User: The target is a bacterial zinc-specific metallo-regulatory protein: MTDDESLDLVKQAIREVGLRATPARIATLQLLRHSSAPLTHAVVAEHLAASGVDKATAFRNLNDMADAGLLRRTELGDHVYRFEEFRPGEDESSSHPHFLCTACGTVSCLDDVKLTAGSQRASQAVGEVTEILLRGRCNDCQQTSP

The starting design is a 66-residue minibinder: QRRLTRGERERAAYYPRVIEAYRREGPERALRAMRRHLRGQLSPRQIERARLVLLALATLQRLAAQ

The predicted pose of the binder on its target:
């Protein structure tokens, strides 16, 4: 897929949810598509700052794209919102598992984590499971010990 | 007053060199400078973040040329 074809798909995705495909919105969605992890307001703004996108615009675009249903907005118990595109077949009521590093705040997407049959039955006796979150210290934070 | 992590401090020292190389010589030379500079110095996560900054720069330059 060429860079021009990739940008056309990004523009189309933004327009399909009823938003104008401004350069800042296109760059924001490109960042999220090429990231292996959901990103905070601050990280997105940091990545766009060298391109001349101001922080308020970056924050507003993330919120607008999430409100329009293009992005998942997730809060993982650490009082910080993170943004990513929905995966095929996902909506607001279903989410792939995540790992939160409690030392640095980095979140990773996990593809191969699921509840065992026993754990699923036990949790379903309480209620509907909508997400799985693992919390711990990432490898980078473990490797920084003296 | 939040303390910067080690990774955040390293990104602050690195990004200006990568951005300068991009502006002077384009994305191919910036990627080579990033690989050479990152030999044993930065984590894979820090390399990924630098790549995303370069992606945003290239995206906005391409849109400005349209």
């Amino acid at each position: 897929m060429t860079d021009d074809e990739s940008l056309d798909l990004v523009k189309q995705a933004i327009r399909e949810v009823g938003l104008r495909a401004t350069p800042a919105r296109i760059a924001t969605l490109q960042l999220l598509r090429h990231s292996s992890a959901p990103l905070t307001h601050a990280v997105v703004a940091e990545h766009l700052a060298a391109s001349g996108v101001d922080k308020a615009t970056a924050f507003r675009n993330l919120n607008d794209m999430a409100d329009a249903g293009l992005l998942r907005r997730t809060e993982l118990g650490d009082h910080v919102y993170r943004f990513e595109e929905f995966r095929p077949g996902e909506d607001e009521s279903s989410s792939h598992p995540h790992f939160l590093c409690t030392a640095c705040g980095t979140v990773s997407c996990l593809d191969d984590v699921k509840l065992t049959a026993g754990s699923q039955r036990a949790s379903q006796a309480v209620g509907e499971v909508t997400e799985i979150l693992l919390r711990g210290r990432c490898n980078d934070c473990q490797q920084t010990s003296p | 007053q939040r303390r910067l992590t080690r990774g955040e401090r390293e990104r602050a020292a690195y990004y200006p060199r990568v951005i300068e190389a991009y502006r002077r010589e384009g994305p191919e030379r910036a990627l080579r400078a990033m690989r050479r500079h990152l030999r044993g110095q930065l984590s894979p996560r820090q390399i990924e973040r630098a790549r995303l900054v370069l992606l945003a720069l290239a995206t906005l330059q391409r849109l400005a040329a349209q």

Where do they meet?

Advisor: The binder's third helix lies across a largely helical surface of the target. The site includes nonpolar Pro23, Ile26, Ala27, Leu31 and Ala50, along with His34, His47, the acidic pair Asp3 and Asp4, and a loop carrying Ser35 and Ser36. All structures and binding effects here are inferred by computation, not measured. Each design is compared with the baseline, the best design so far.

User: What does mutating binder Arg6 to Glu do?

Advisor: Arg6, in the first helix, has no stable contact with the target. Predicted binding is essentially unchanged. Glu6 makes no lasting contact either, which probably explains why the charge reversal is tolerated. The starting design remains the baseline.

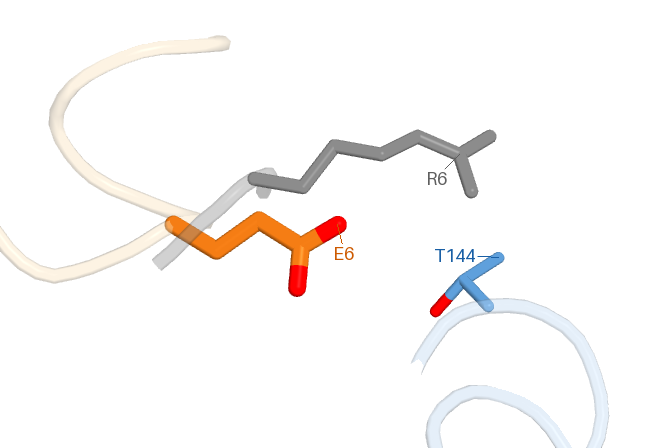
Binder Arg6 to Glu is shown with target Thr144, with the old side chain gray, the new one orange and the target blue. Throughout, dashed lines are the polar contacts of just the one model drawn; the description keeps to bonds found in a majority of the models.

User: And Leu60 to His?

Advisor: Leu60, in the third helix, rests against target Pro23, Ala27 and Ser51. The mutation is predicted to impair binding severely, and Leu60 stays. The variant cannot be placed reliably on the target, but a polar ring plausibly fits this mostly nonpolar patch poorly.

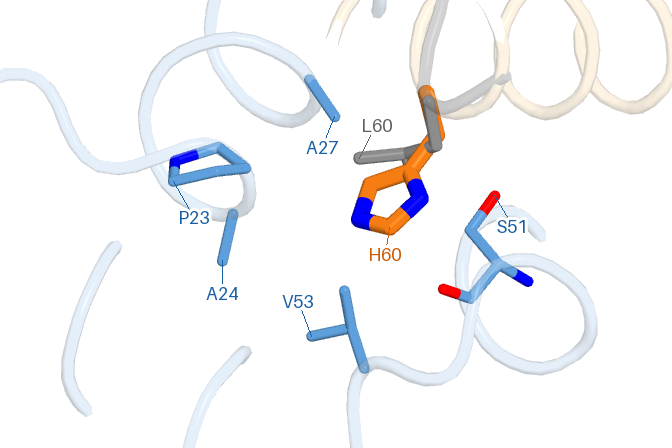
Binder Leu60 to His is shown with target Pro23, Ala27 and Ser51.

User: What about Leu63 to Val?

Advisor: Leu63, a turn further along, touches target Pro23 and Ile26. The design performs about the same in silico and is not adopted. Val63 keeps both partners, suggesting that a smaller nonpolar residue suffices. Elsewhere, binder Thr59 gains contact with target Ile26 and Gln30, while binder Arg45 loses its salt bridge to target Asp140.

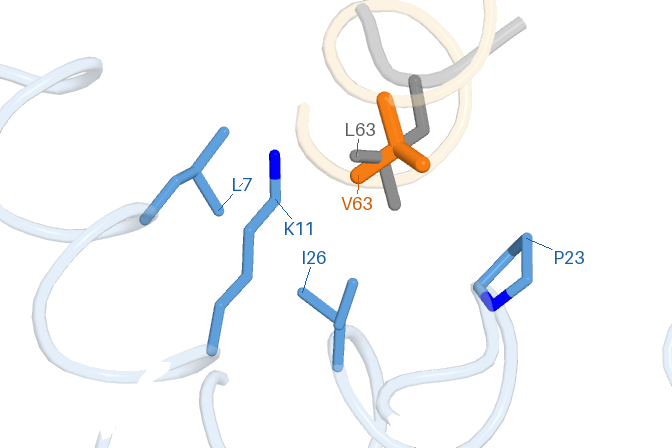
Binder Leu63 to Val is shown with target Leu7, Lys11, Pro23 and Ile26.

User: How does Arg45 to Thr fare?

Advisor: Arg45, early in the third helix, lies against target Thr106 and forms a salt bridge with Asp140. The mutation is computed to be neutral, so the baseline stands. Thr45 holds neither contact, which suggests that they contribute little.

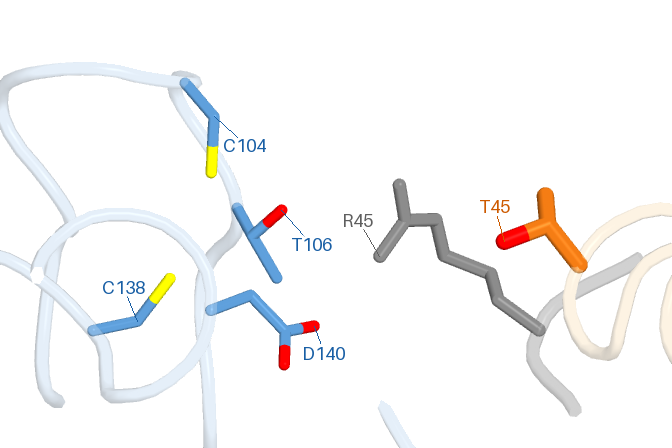
Binder Arg45 to Thr is shown with target Thr106 and Asp140.

User: What happens with Glu48 to His?

Advisor: Glu48, in the third helix, only grazes target His34, Ser35 and Ser36. The result is a predicted loss, and Glu48 is retained. No dependable bound structure emerges, and those faint original contacts do not explain the loss.

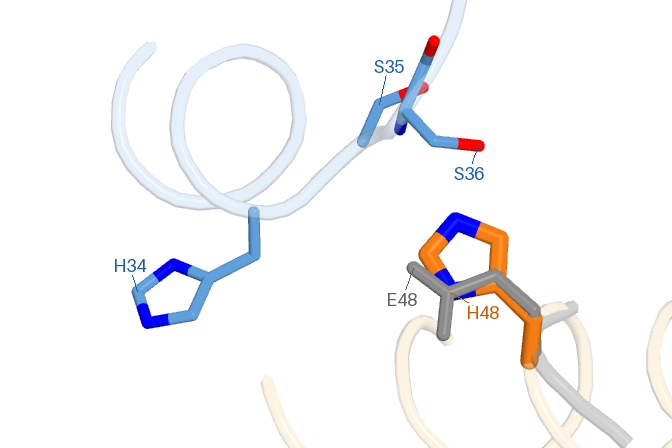
Binder Glu48 to His is shown with target His34, Ser35 and Ser36.

User: And Val53 to Thr?

Advisor: Binder Val53, midway along the third helix, sits against target His47. This mutation is predicted to improve binding and enters the baseline. Thr53 forms a hydrogen bond with that histidine. Threonine resembles valine in shape but replaces a methyl with a hydroxyl, so it likely supplies a polar partner without disturbing the fit.

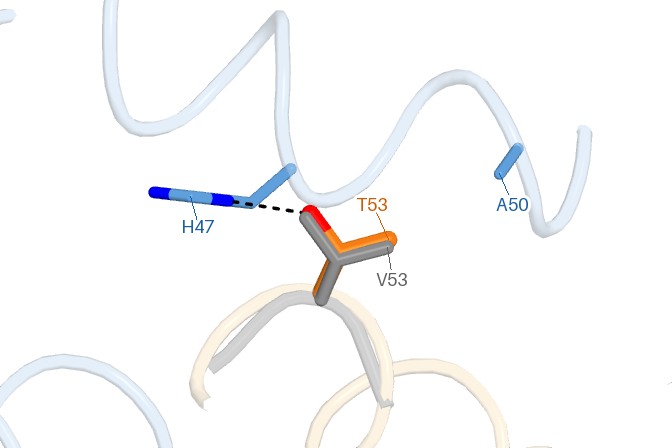
Binder Val53 to Thr is shown with target His47 and Ala50.

User: What about Ala56 to Gly together with Gln66 to Leu?

Advisor: Ala56, in the third helix, lightly touches target His47, Leu48 and Ser51, while the terminal Gln66 hydrogen-bonds to target Lys11. The pair underperforms in silico and is dropped. Gly56 skims target Leu31, Leu48 and Ser51, Leu66 only brushes target Lys11, and binder Leu55 gains contact with target Leu31. Glycine may loosen the helix, and leucine cannot make the side-chain hydrogen bond, but their effects cannot be separated.

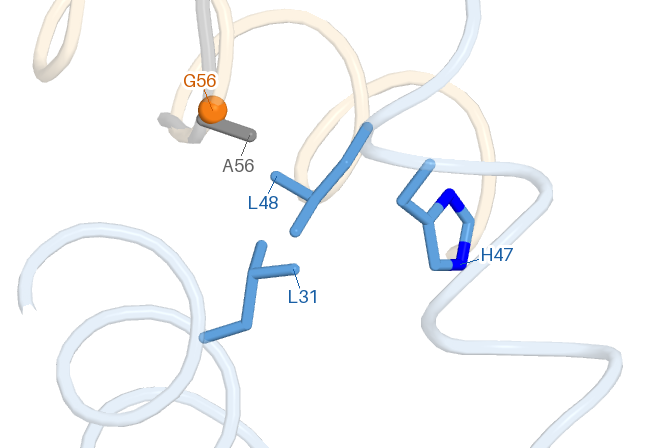
Binder Ala56 to Gly is shown with target Leu31, His47 and Leu48.

User: And Arg51 to Phe with Leu57 to Ile?

Advisor: Both lie in the third helix. Arg51 hydrogen-bonds to the backbone of target His34, and Leu57 contacts target Ala50 and Ser51. Together the mutations give a predicted gain and join Thr53 in the baseline. Phe51 rests on target His34, while Ile57 keeps only Ala50. The other binder helices also engage: Tyr22 packs against and hydrogen-bonds to target Asp3, and Pro27 meets target His34. Aromatic packing or the broader interface could be responsible, and neither mutation can be credited alone.

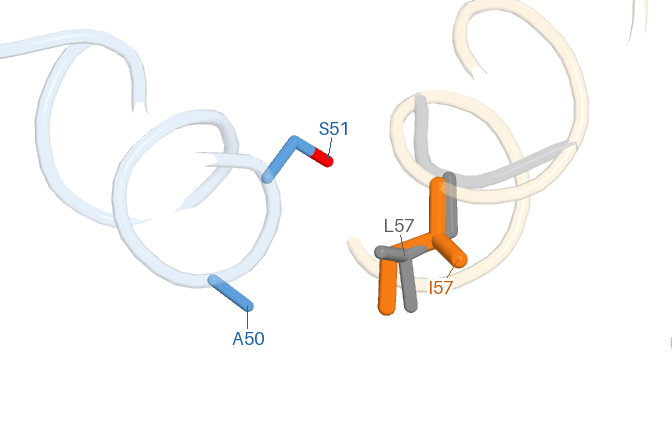
Binder Leu57 to Ile is shown with target Ala50 and Ser51.

User: What does Glu28 to Asp do?

Advisor: Glu28, in the second helix, is just within reach of target His34. Computed binding is about level, so the baseline stays. Asp28 keeps the charge and the marginal contact, so the target probably sees little difference.

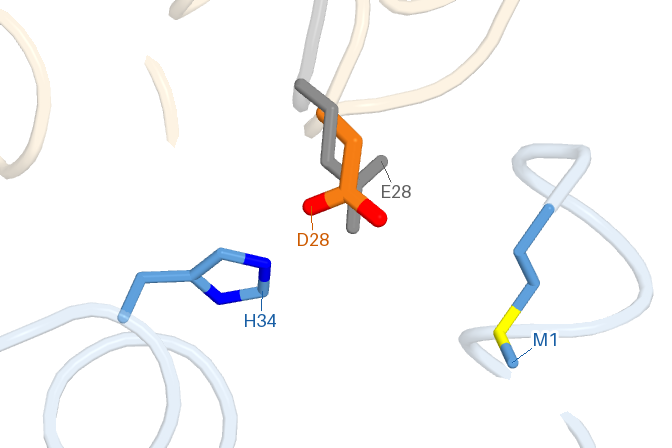
Binder Glu28 to Asp is shown with target Met1 and His34.

User: How about Arg45 to Ile plus Glu48 to Pro?

Advisor: In this baseline, Arg45 touches target Thr106. Glu48 now nestles against target Ser35 and Ser36, hydrogen-bonding to both the backbone and side chain of Ser36. The pair is computed to be highly unfavorable and is rejected. Its placement is uncertain. Proline would remove those bonds and could distort the helix, making it the likelier cause, though this design does not isolate it.

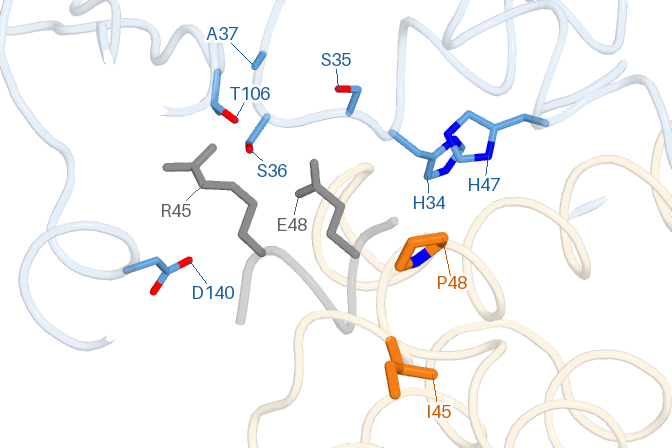
Binder Arg45 to Ile and Glu48 to Pro are overlaid on the baseline pose, with target Ser35, Ser36 and Thr106.

User: And Leu60 to Lys?

Advisor: Leu60 still contacts target Pro23, Ala27 and Ser51. The predicted loss is large, and leucine remains. No bound arrangement is convincing. As with histidine, the likely problem is burying a polar group, here a charged one, against a nonpolar surface.

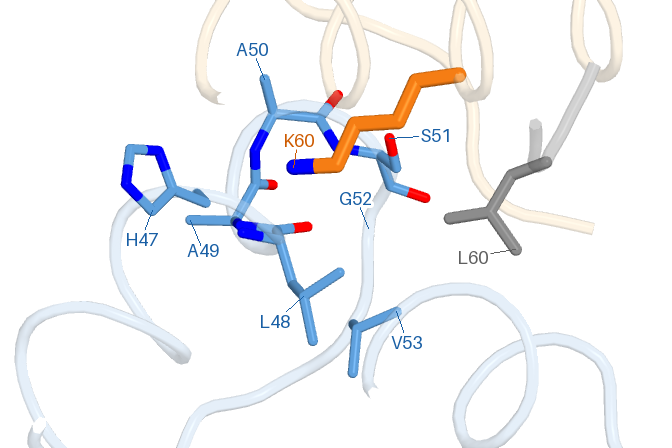
Binder Leu60 to Lys is overlaid on the baseline pose, with target His47 through Val53.

User: What about Arg45 to Lys with Leu55 to Phe?

Advisor: Arg45 meets target Thr106, and Leu55, in the same helix, lies against target Gln30 and His34. This design greatly underperforms in silico and is set aside. It has no trustworthy pose. Since threonine is tolerated at position 45 in the starting design, crowding by the larger Phe55 is a reasonable suspicion, but an unconfirmed one.

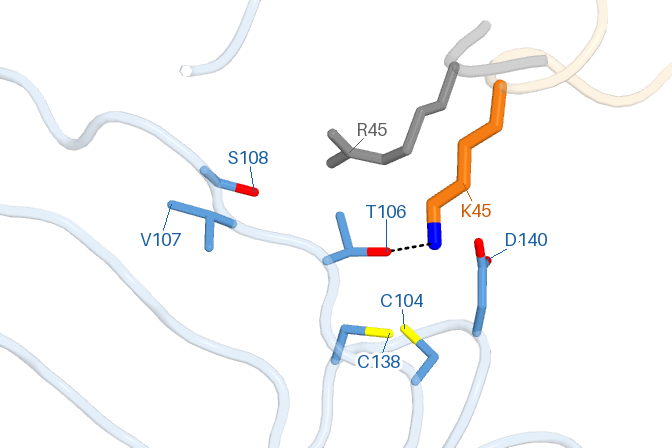
Binder Arg45 to Lys is shown with target Thr106 and Asp140.

User: How does Leu52 to Gln fare?

Advisor: Leu52, in the third helix, sits among target Leu31, His34, Ser35 and His47. The mutation is predicted to impair binding sharply, so Leu52 stays. The new contacts cannot be assigned with confidence. Glutamine is similar in size, but its amide is probably costly to strip of water in this enclosed spot.

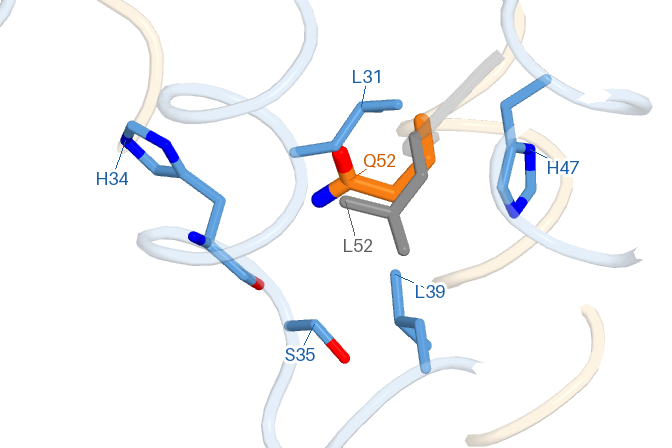
Binder Leu52 to Gln is overlaid on the baseline pose, with target Leu31, His34, Ser35 and His47.

User: And Arg62 to Met?

Advisor: Arg62, late in the third helix, forms salt bridges with target Asp3 and Asp4 and packs against Asp3 and Leu7. A large predicted loss follows, leaving the baseline as it is. Met62 touches only target Asp3. Binder Leu63 picks up target Leu7, and binder Arg45 leaves target Thr106. The missing salt bridges are the likely cause, since methionine offers length but no charge.

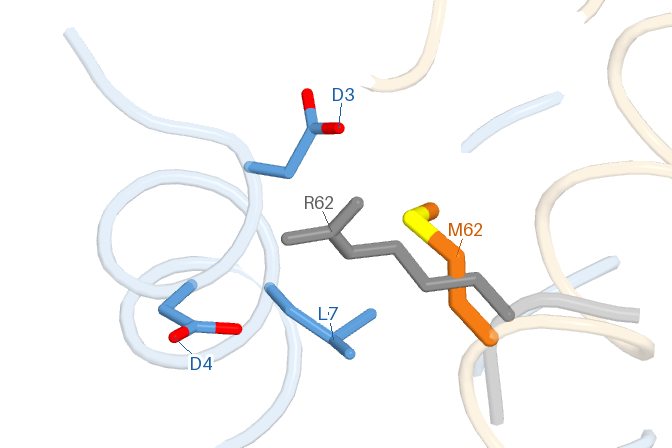
Binder Arg62 to Met is shown with target Asp3, Asp4 and Leu7.

User: What does Gly26 to Val do?

Advisor: Gly26, in the loop between the binder's first two helices, grazes target Asp3. The mutation is computed to be unfavorable and is not kept. Val26 contacts target Thr2, but binder Tyr22 loses its hold on target Asp3, and binder Leu55 loses target Gln30. Glycine may permit a turn that branched valine strains, shifting the neighboring helices.

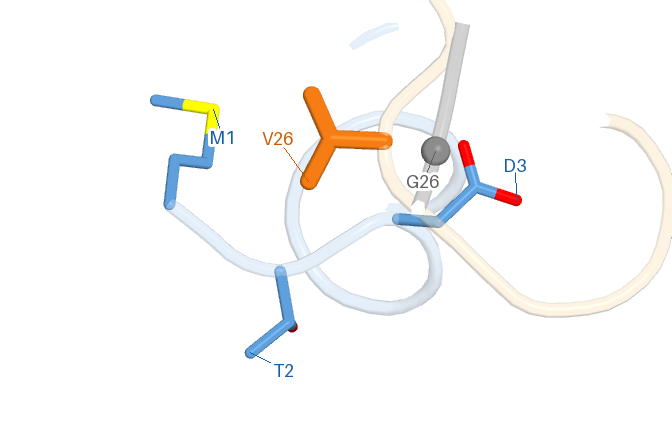
Binder Gly26 to Val is shown with target Met1, Thr2 and Asp3.

User: What about Arg23 to His?

Advisor: Arg23, late in the first helix, has no persistent target contact. The design outperforms the baseline in silico and replaces it. His23 makes only glancing contact with target Asp3, too little to explain the gain.

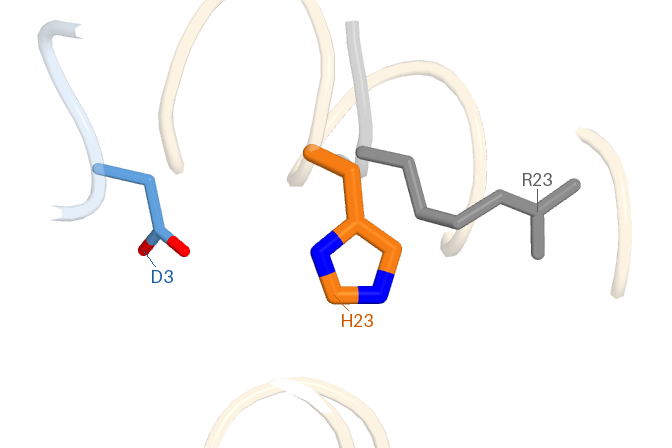
Binder Arg23 to His is shown with target Asp3.

User: And Ile57 to Pro?

Advisor: Ile57 rests on target Ala50. Proline is predicted to impair binding greatly, and Ile57 stays. The complex cannot be modelled reliably. Proline lacks the backbone amide hydrogen needed within a helix, so it probably kinks the main binding helix.

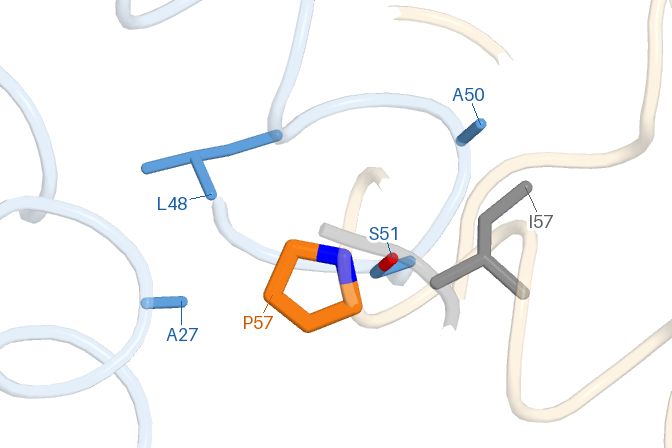
Binder Ile57 to Pro is overlaid on the baseline pose, with target Ala27, Leu48, Ala50 and Ser51.

User: Which design is best overall?

Advisor: The one combining Arg23 to His, Arg51 to Phe, Val53 to Thr and Leu57 to Ile. It far outperforms the start in silico, and its interface is confidently predicted. Its sequence is: QRRLTRGERERAAYYPRVIEAYHREGPERALRAMRRHLRGQLSPRQIERAFLTLLAIATLQRLAAQ

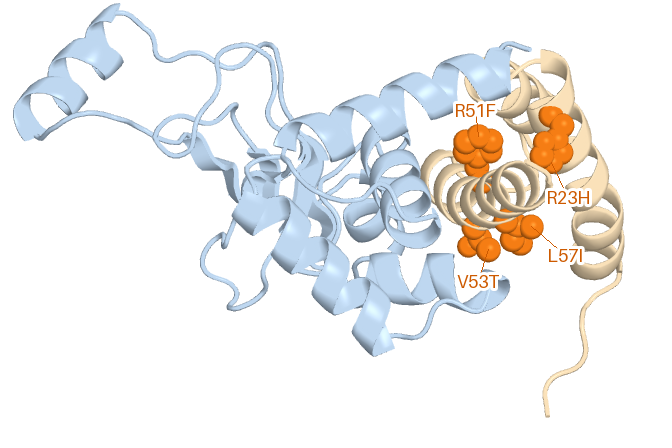
The final complex is shown with the target pale blue, the binder pale orange and side chains that differ from the start as orange spheres.

User: What does this target want from a binder?

Advisor: The predictions favor an unbroken third helix with nonpolar anchors: Leu52 beside target Leu31, and Leu60 on target Pro23 and Ala27. Binder Leu55, Ile57 and Leu63 extend the packing, with valine tolerated at 63. They also favor matched polar partners: positive Arg62 for target Asp3 and Asp4, the Thr53 hydroxyl for target His47, and Glu48 for target Ser36. At the edges, binder Tyr22 and Gln66 hydrogen-bond to target Asp3 and Lys11, respectively.

Phe51 and Ile57 are favored as a pair, although Phe51 is not among the final design's steady contacts, and His23 is favored for unclear reasons. Binder positions 6, 28 and 45 tolerate the single mutations tried. The predictions argue against polar residues at 52 or 60, losing the charge at 62 and valine in place of Gly26. They disfavor proline within the binding helix and, less certainly because the evidence comes from paired mutations, phenylalanine at 55, glycine at 56 and leucine at 66.